The surface this binder covers on its target, a D-aminoacyl-tRNA deacylase from Hypsibioidea, is mostly one face of a helix, along with the strands and loops beside it. Greasy side chains and charged ones lie close together there.

The target sequence: MRAVIQRVVRASVRKKDAQEEVSSIQHGLLIFIGVHRDDKVPVDVDWMVKKILNLRLYDDKAGGRWKHSVKEMNYEILCISQFTLYANTMKGSKPDFHHSMLGPESFPVYELLIERLGASYDASKIQRGFFGEHMLIDSEMDGPVTITIDSPMRNPASQNGSSSIIE

The starting design, a 77-residue minibinder: GPPTEEEQRLLQLLLQIGTGNRNISDEDFREAVEAYRTPRMRELFRRILRQYGFAPDAEERARRRMREWEEEQRRRQ

Structure prediction before any mutation:
Amino acid sequence: MRAVIQRVVRASVRKKDAQEEVSSIQHGLLIFIGVHRDDKVPVDVDWMVKKILNLRLYDDKAGGRWKHSVKEMNYEILCISQFTLYANTMKGSKPDFHHSMLGPESFPVYELLIERLGASYDASKIQRGFFGEHMLIDSEMDGPVTITIDSPMRNPASQNGSSSIIE
Amino acid sequence: GPPTEEEQRLLQLLLQIGTGNRNISDEDFREAVEAYRTPRMRELFRRILRQYGFAPDAEERARRRMREWEEEQRRRQ
Repeated sequence: MRAVIQRVVRASVRKKDAQEEVSSIQHGLLIFIGVHRDDKVPVDVDWMVKKILNLRLYDDKAGGRWKHSVKEMNYEILCISQFTLYANTMKGSKPDFHHSMLGPESFPVYELLIERLGASYDASKIQRGFFGEHMLIDSEMDGPVTITIDSPMRNPASQNGSSSIIE
Repeated sequence: GPPTEEEQRLLQLLLQIGTGNRNISDEDFREAVEAYRTPRMRELFRRILRQYGFAPDAEERARRRMREWEEEQRRRQ
């Protein structure tokens, strides 16, 4: 499971063709989640929940860097499913997504992630995008701070074509 | 048997209701409520909840939201 985590002062998402429905947060994390075809439930979900809620991405009031988690700050999370995080770009100009879990299978995994984020933190602090829809996203970045994380790979050969922090 | 494409779509609506998605249209809610009246859709929903390890109260949360939505629809008539 892969996440791209961005620190924001605000973020919002709407469907391209349905401007009245808006999912939004103020201070917190905008998170894109990719589900790998080899992800295991609940192992990869639980790993990701723990990592998201405990990463120290916020400074303290005295200016100490990287002291507080999103949970300690009592900030919000906007979680958006993004299967393109597992794009394989090694061959030609057209990206390949065969490492991504298919939509019908990945949807329950994504919903479980959201449920467990809420259960481990506060469900009212967790907002979600519009799964499978063409979305328009507006955000004001804080920093910027952008972190890519991957749950531990059980088969290293299945990991593909991304700028990863994993060495 | 395995769920059809339409049954998969309806299961996704039921999951979103059970996990507390606030951005479900009245049309989608109505479709989910109608689908949930069938024994097959209830069994498919329970199966997916067990398969993926959702909380033990997930089905009850979905039922409660659907009942509350139905009551709200009656008030609008």

Every structure and binding effect described here is computed, and none has been observed in an experiment. In each round, a script makes one or more swaps in the template, meaning the best design so far, and the variant is compared with that template. Swapped residues always belong to the binder.

## Round 1: Arg61

Arg61, on the binder's fourth helix, forms a salt bridge with the target's Glu115. With glutamine in place of Arg61, does predicted binding go up, go down or stay flat?

Down. Gln61 makes no lasting contact with the target. Glutamine is shorter than arginine and has no charge, so the lost pairing with Glu115 is the likely cost. The template keeps its arginine.

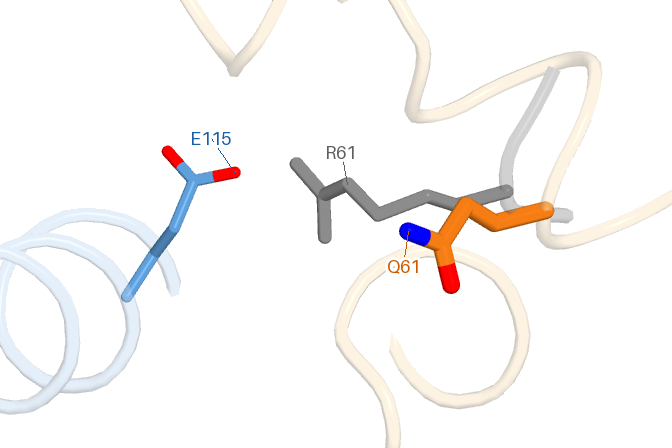
Glutamine in place of Arg61 near the target's Glu115, with the old side chain gray, the new one orange and target residues blue. Each close-up shows one of several predicted models, with close polar atoms joined by dashes; some don't hold up in repeat predictions, and the text doesn't count them.

## Round 2: Leu15, Gln16, Phe54 and Ala55

The first helix gets isoleucine in place of Leu15 and methionine in place of Gln16. Both old residues lie against the target's Phe107, and Leu15 also meets Pro108. A loop gets leucine in place of Phe54, which rests on the target's Glu111, Leu112 and Glu115, and valine in place of Ala55, whose backbone hydrogen-bonds to Glu115. What happens to modelled affinity?

It falls sharply, and no reliable bound arrangement emerges. The new residues are all hydrophobic, so perhaps shape matters more than greasiness here, but no single swap can be blamed. The template stands.

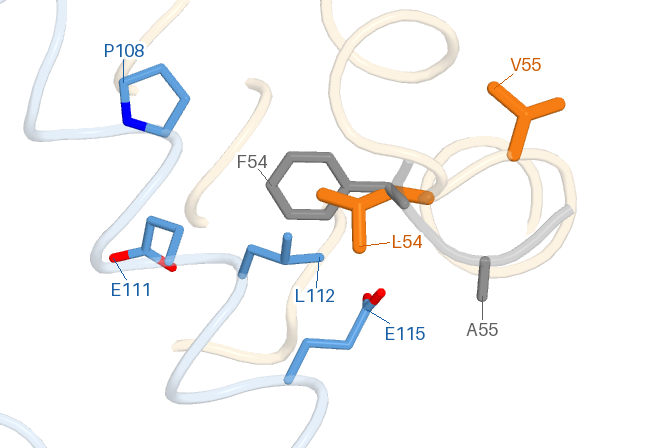
Leucine in place of Phe54 and valine in place of Ala55, overlaid on the template's bound position by the target's Pro108, Glu111, Leu112 and Glu115.

## Round 3: Asn21

The binder's Asn21 sits in the loop after the first helix, against the target's Arg128. Histidine in place of Asn21: keep or toss?

Toss, as predicted binding worsens. His21 still leans on Arg128, so the contacts don't explain the drop. The ring may simply fit this loop less well than a small amide does.

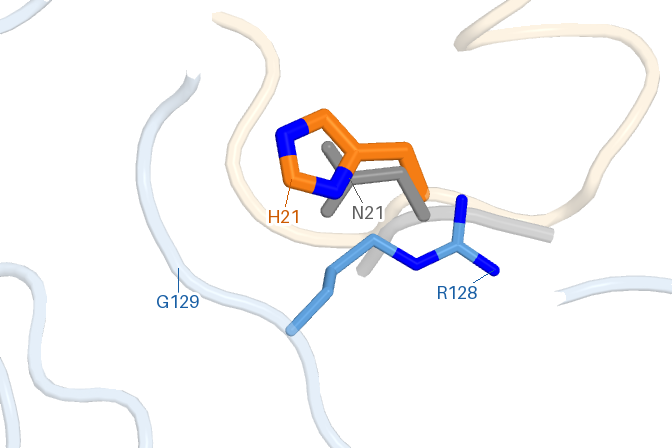
Histidine in place of Asn21, with the target's Arg128 and Gly129.

## Round 4: Gly53

Gly53, just past the binder's third helix, hydrogen-bonds through its backbone to the target's Arg116. If the budget covers only variants expected to bind better, does histidine in place of Gly53 qualify?

It doesn't, because computed binding is about flat. His53 preserves the backbone bond and reaches the target's Pro42. There seems to be room for a side chain, though this one brings no clear benefit, and glycine stays.

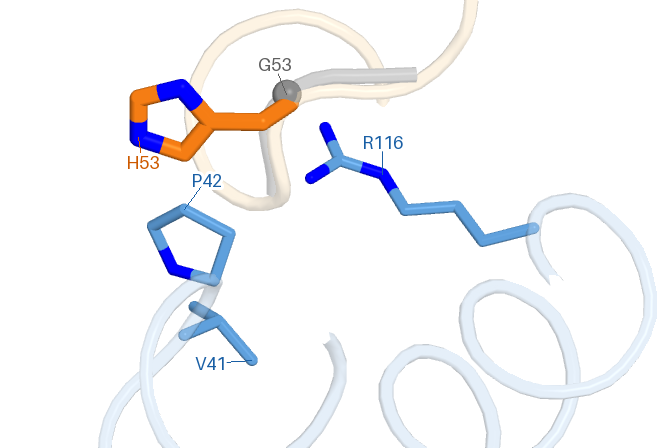
Histidine in place of Gly53, with the target's Val41, Pro42 and Arg116.

## Round 5: Leu15

Leu15 nestles against the target's Phe107 and Pro108. With glutamate in place of Leu15, is the prediction up, down or flat?

Far down, with no convincing complex. Pressing a carboxylate onto nonpolar rings means stripping away its water for little return, and the target's nearby Glu111 may repel it too. Leucine remains.

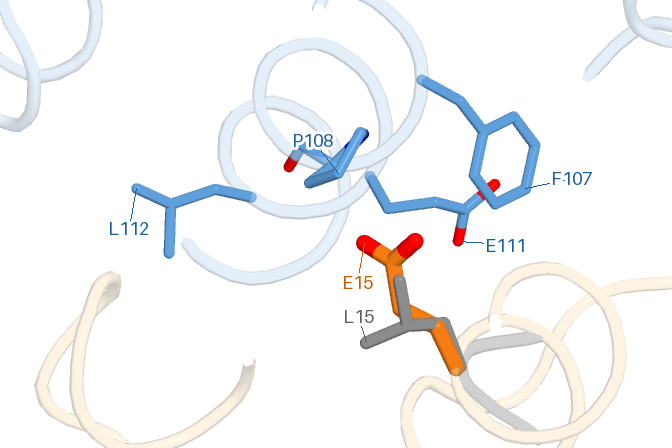
Glutamate in place of Leu15, overlaid on the template's bound position by the target's Phe107, Pro108, Glu111 and Leu112.

## Round 6: Arg50

Arg50, on the binder's third helix, has no persistent contact with the target. How does alanine in place of Arg50 affect expected affinity?

There is no discernible effect. Ala50 doesn't engage the target either, which suggests this side chain contributes little to the interface. The template is unchanged.

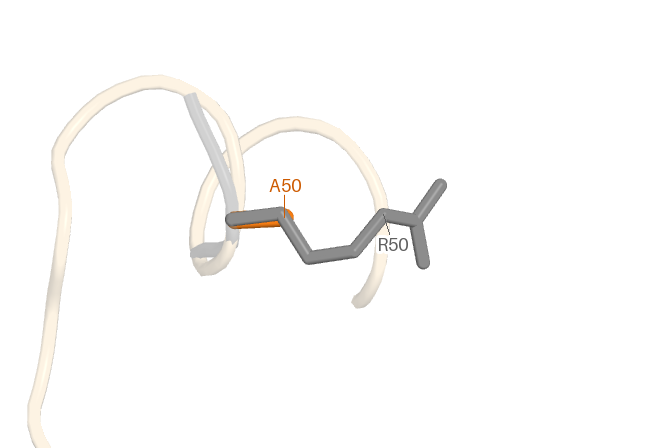
Alanine in place of Arg50, with no target residue near enough to draw.

## Round 7: Gln12, Thr19, Asn21 and Ile24

The first helix takes lysine in place of Gln12, which touches the target's Phe107, and glutamine in place of Thr19, which hydrogen-bonds to the target's Glu111 and Arg128. The following loop takes methionine in place of Asn21, another neighbor of Arg128, and valine in place of Ile24, which has no regular partner on the target. Keep or toss?

Toss. Predicted binding is much worse, and the binder has no dependable placement. Disrupting Thr19's hydrogen bonds is a plausible cause, although the other swaps could share the blame.

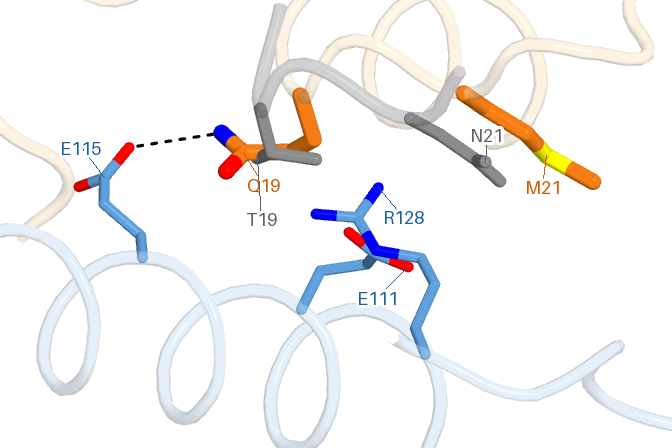
Glutamine in place of Thr19 and methionine in place of Asn21, with the target's Glu111, Glu115 and Arg128.

## Round 8: Gly18

Gly18 lies in the binder's first helix and makes no sustained contact with the target. On a budget reserved for improvements, does asparagine in place of Gly18 make the cut?

It does, as predicted binding goes up. Asn18 hydrogen-bonds to the target's Glu115, and the binder's Thr19 now also packs against Glu111. An amide is a good donor for a carboxylate, and this one probably fills an opening that glycine leaves unused. The variant becomes the template.

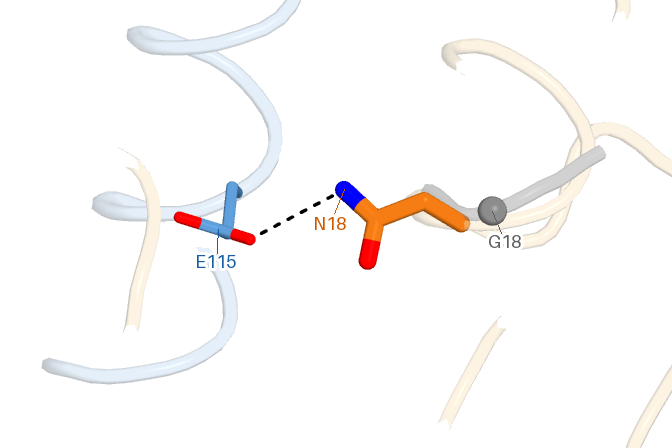
Asparagine in place of Gly18, with the target's Glu115.

## Round 9: Asn23

The binder's Asn23, a loop residue, rests on the target's Phe130. Does tyrosine in place of Asn23 send modelled binding up, send it down or leave it flat?

It leaves it about flat. Tyr23 keeps Phe130, spreads across the target's Glu21, Val22 and Ser23, and hydrogen-bonds to the backbone of Val22. The contacts don't reveal why that extra coverage earns so little. Asparagine stays in the template.

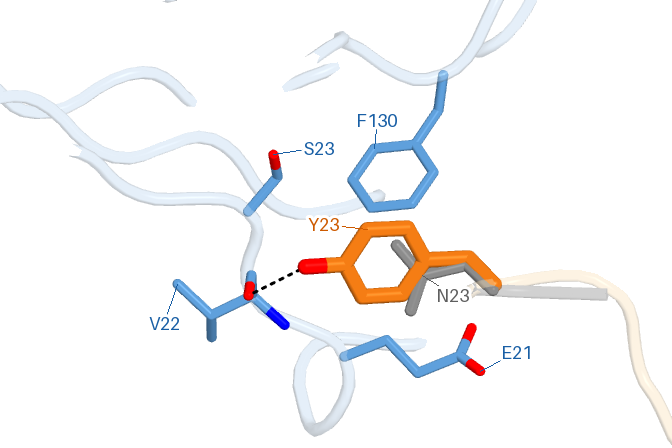
Tyrosine in place of Asn23, with the target's Glu21, Val22, Ser23 and Phe130.

## Round 10: Asn21

The binder's Asn21 still lies alongside the target's Arg128. What does glutamine in place of Asn21, the same amide on a longer stalk, do to computed affinity?

Affinity decreases in the prediction. Gln21 retains the Arg128 contact, as histidine does, so again the contacts offer no explanation. Both replacements are larger than asparagine, hinting that a compact residue suits this loop. The template holds.

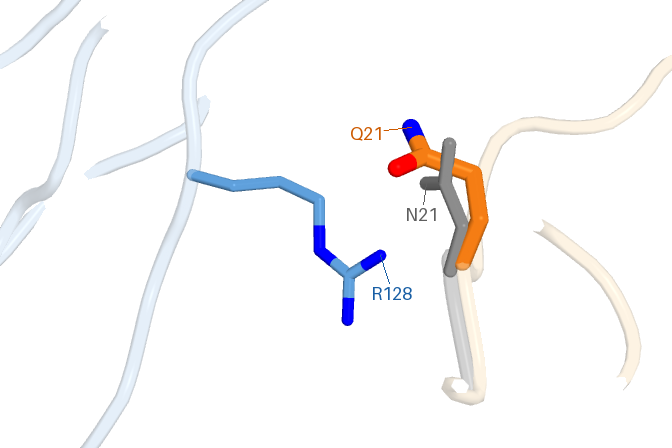
Glutamine in place of Asn21, with the target's Arg128.

## Round 11: Ala58

Ala58, on the binder's fourth helix, just grazes the target's Glu115. Is isoleucine in place of Ala58 one to keep or toss?

Toss, since expected binding drops steeply. Ile58 presses against Glu115, while the hydrogen bonds to that glutamate from the binder's Asn18 and Ala55 backbone disappear. The bulky, greasy side chain appears to crowd out better partners.

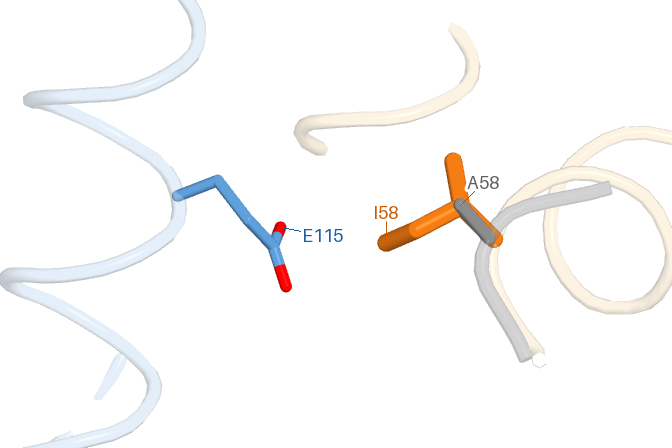
Isoleucine in place of Ala58, with the target's Glu115.

## Round 12: Gln12, Asn23, Phe29 and Gly53

This variant has arginine in place of Gln12, next to the target's Phe107, and tyrosine in place of Asn23, next to Phe130. It also has arginine in place of Phe29, a second-helix residue with no stable target contact, and glutamate in place of Gly53, whose backbone bonds to the target's Arg116. Does it earn a share of an improvements-only budget?

Yes, predicted binding rises. Arg12 stays on Phe107, Tyr23 repeats its round 9 contacts, and Arg29 remains off the interface. Glu53 keeps the backbone bond and adds packing on the target's Pro42.

Arginine's flat tip can suit an aromatic neighbor, but no swap can claim the credit. Tyr23 alone makes little difference, so the gain presumably needs the others or the combination. All four enter the template.

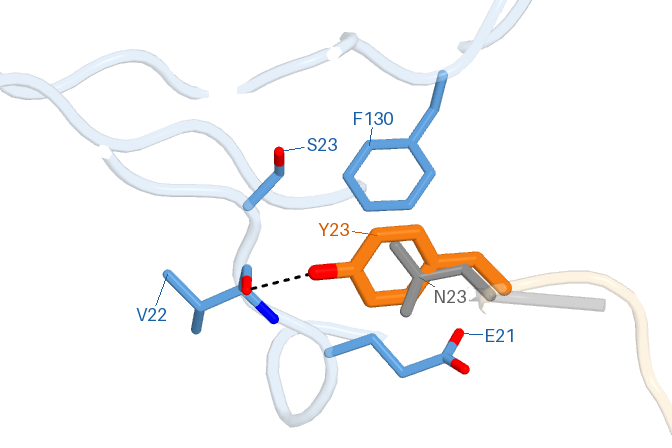
Tyrosine in place of Asn23, with the target's Glu21, Val22, Ser23 and Phe130.

## Round 13: Phe54

The ring of the binder's Phe54 lies over the target's Glu111, Leu112 and Glu115. With tyrosine in place of Phe54, is computed binding up, down or flat?

Down. Tyr54 keeps that packing and even hydrogen-bonds to the backbone of the target's Pro108 and Leu112. Burying a hydroxyl may cost more than those bonds repay, especially against a helix whose backbone already has partners. Phenylalanine stays.

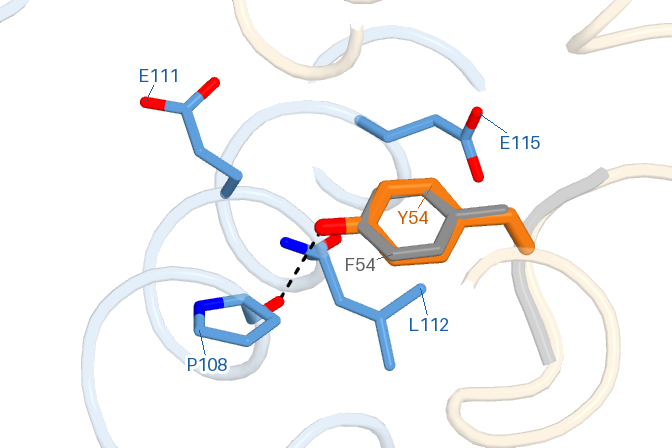
Tyrosine in place of Phe54, with the target's Pro108, Glu111, Leu112 and Glu115.

## Round 14: Arg12, Asn18, Tyr23 and Arg61

Two swaps involve partners of the target's Glu115: threonine in place of Asn18 and isoleucine in place of Arg61. With them come leucine in place of Arg12, on the target's Phe107, and leucine in place of Tyr23, which spans the target's Glu21, Val22, Ser23 and Phe130. How does modelled affinity respond?

It decreases greatly. Leu12 touches both Phe107 and Pro108, but Leu23 holds only Phe130, and Thr18 and Ile61 lose their grip on the target. The binder's Leu15 also slips off Phe107, and Ala55 loses its backbone bond. Stripping Glu115 of polar partners probably matters, in line with rounds 1 and 11, though the swaps can't be separated. None is adopted.

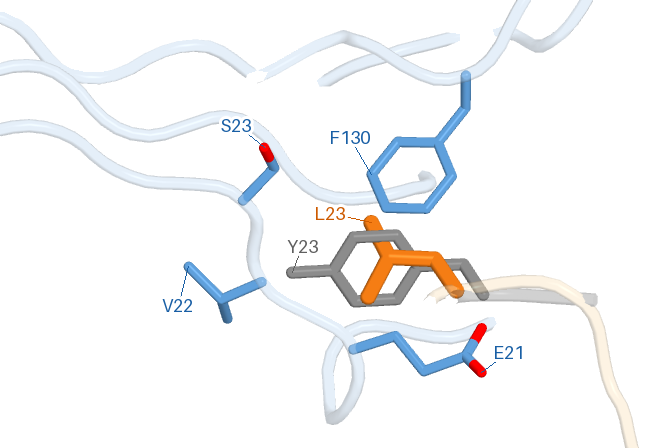
Leucine in place of Tyr23, with the target's Glu21, Val22, Ser23 and Phe130.

## Round 15: Leu15, Ile48, Glu53 and Ala55

Near the target's Pro108, the binder gets threonine in place of Leu15, which also packs against Phe107, and valine in place of Ile48, a third-helix residue that only brushes the proline. It also gets glutamine in place of Glu53, which meets the target's Pro42 and Arg116, and isoleucine in place of Ala55, a backbone partner of Glu115. Keep or toss?

Toss. Predicted binding is far weaker, with no trustworthy docked structure. As in round 2, positions 15 and 55 both receive side chains that branch close to the backbone. That could spoil the fit, but the cause remains unresolved.

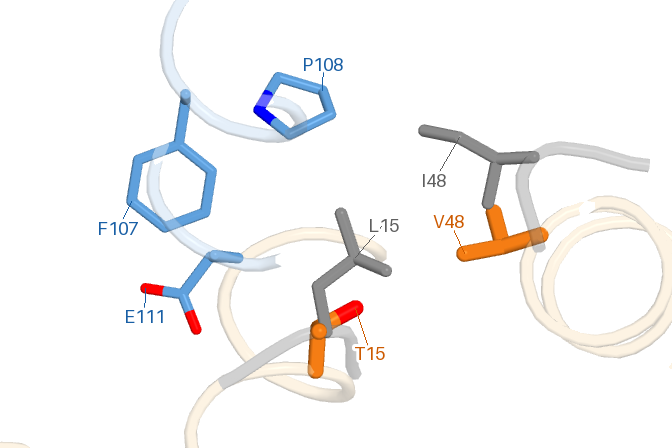
Threonine in place of Leu15 and valine in place of Ile48, overlaid on the template's bound position by the target's Phe107, Pro108 and Glu111.

## Round 16: Thr19

The binder's Thr19 tucks against the target's Glu111 and Glu115. It hydrogen-bonds to Glu111 and Arg128, and its backbone bonds to Arg128 as well. Would tyrosine in place of Thr19 justify spending that is limited to better binders?

No. Expected binding plunges, and the complex can't be placed with confidence. Tyrosine has a hydroxyl too, but carries it much farther out, on a ring that probably won't fit. Threonine remains.

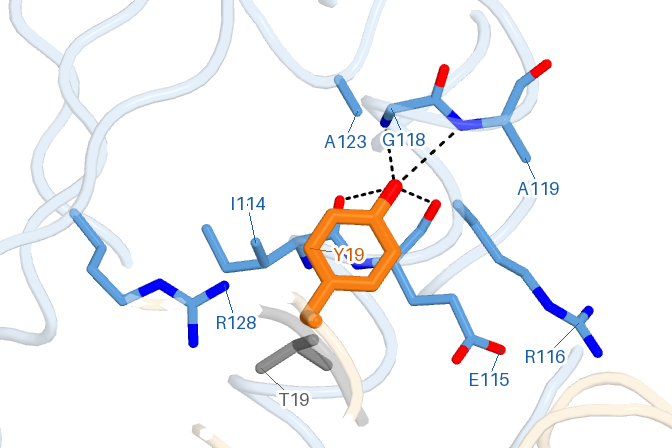
Tyrosine in place of Thr19, with target residues including Ile114, Glu115 and Arg128.

## Round 17: Arg22, Gln51, Tyr52 and Phe54

Here the binder has serine in place of Arg22, a loop residue skimming the target's Gln127, and asparagine in place of Gln51, which skims Val41 from the third helix. It also has glutamate in place of Tyr52, which covers the target's Val41, Pro108 and Val109, and leucine in place of Phe54, over Glu111, Leu112 and Glu115. Up, down or flat?

Far down in the prediction, with no credible binding arrangement. Removing both aromatic rings and putting a charge on a nonpolar patch is the likeliest explanation, though no swap is tested alone. The template stays.

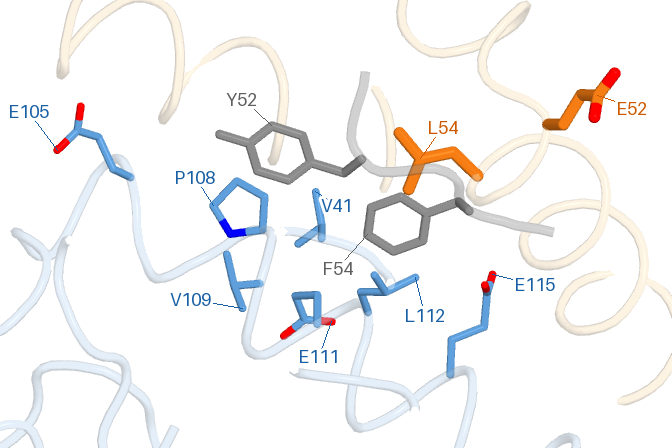
Glutamate in place of Tyr52 and leucine in place of Phe54, overlaid on the template's bound position by target residues including Val41, Pro108, Val109 and Leu112.

## What this target asks of a binder

The best design comes from round 12, and it is predicted to bind far better than the start, with a confidently modelled interface. It carries Asn18 from round 8, together with Arg12, Tyr23, Arg29 and Glu53.

Its sequence: GPPTEEEQRLLRLLLQINTGNRYISDEDRREAVEAYRTPRMRELFRRILRQYEFAPDAEERARRRMREWEEEQRRRQ

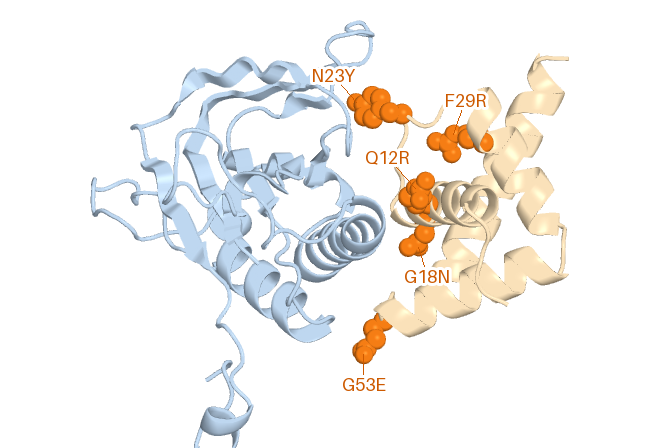
The final complex, with the target pale blue, the binder pale orange and the side chains that differ from the start as orange spheres.

The predictions favor well-fitted hydrophobic cover for the target's nonpolar patch. The binder's Leu15 lies on Phe107 and Pro108, flanked by Arg12 and Gln16 on Phe107. Its Tyr52 covers Val41, Pro108 and Val109, and its Phe54 sits on Leu112 and the neighboring glutamates. A negative charge at binder position 15 and a hydroxyl on the ring at 54 are both disfavored.

For the target's charged residues, the predictions favor polar partners with the right reach. Glu115 is served by the binder's Asn18, Arg61 and Ala55 backbone, with a small residue at 58 leaving them room. The target's Glu111 and Arg128 pair with the binder's compact Thr19, and Asn21 fares better beside Arg128 than either larger replacement.

Binder positions 23, 50 and 53 look more forgiving. Elsewhere, extra contacts alone promise little, and the predictions argue against bulk at 19 or 58 and against any swap that costs the target's Glu115 a polar partner.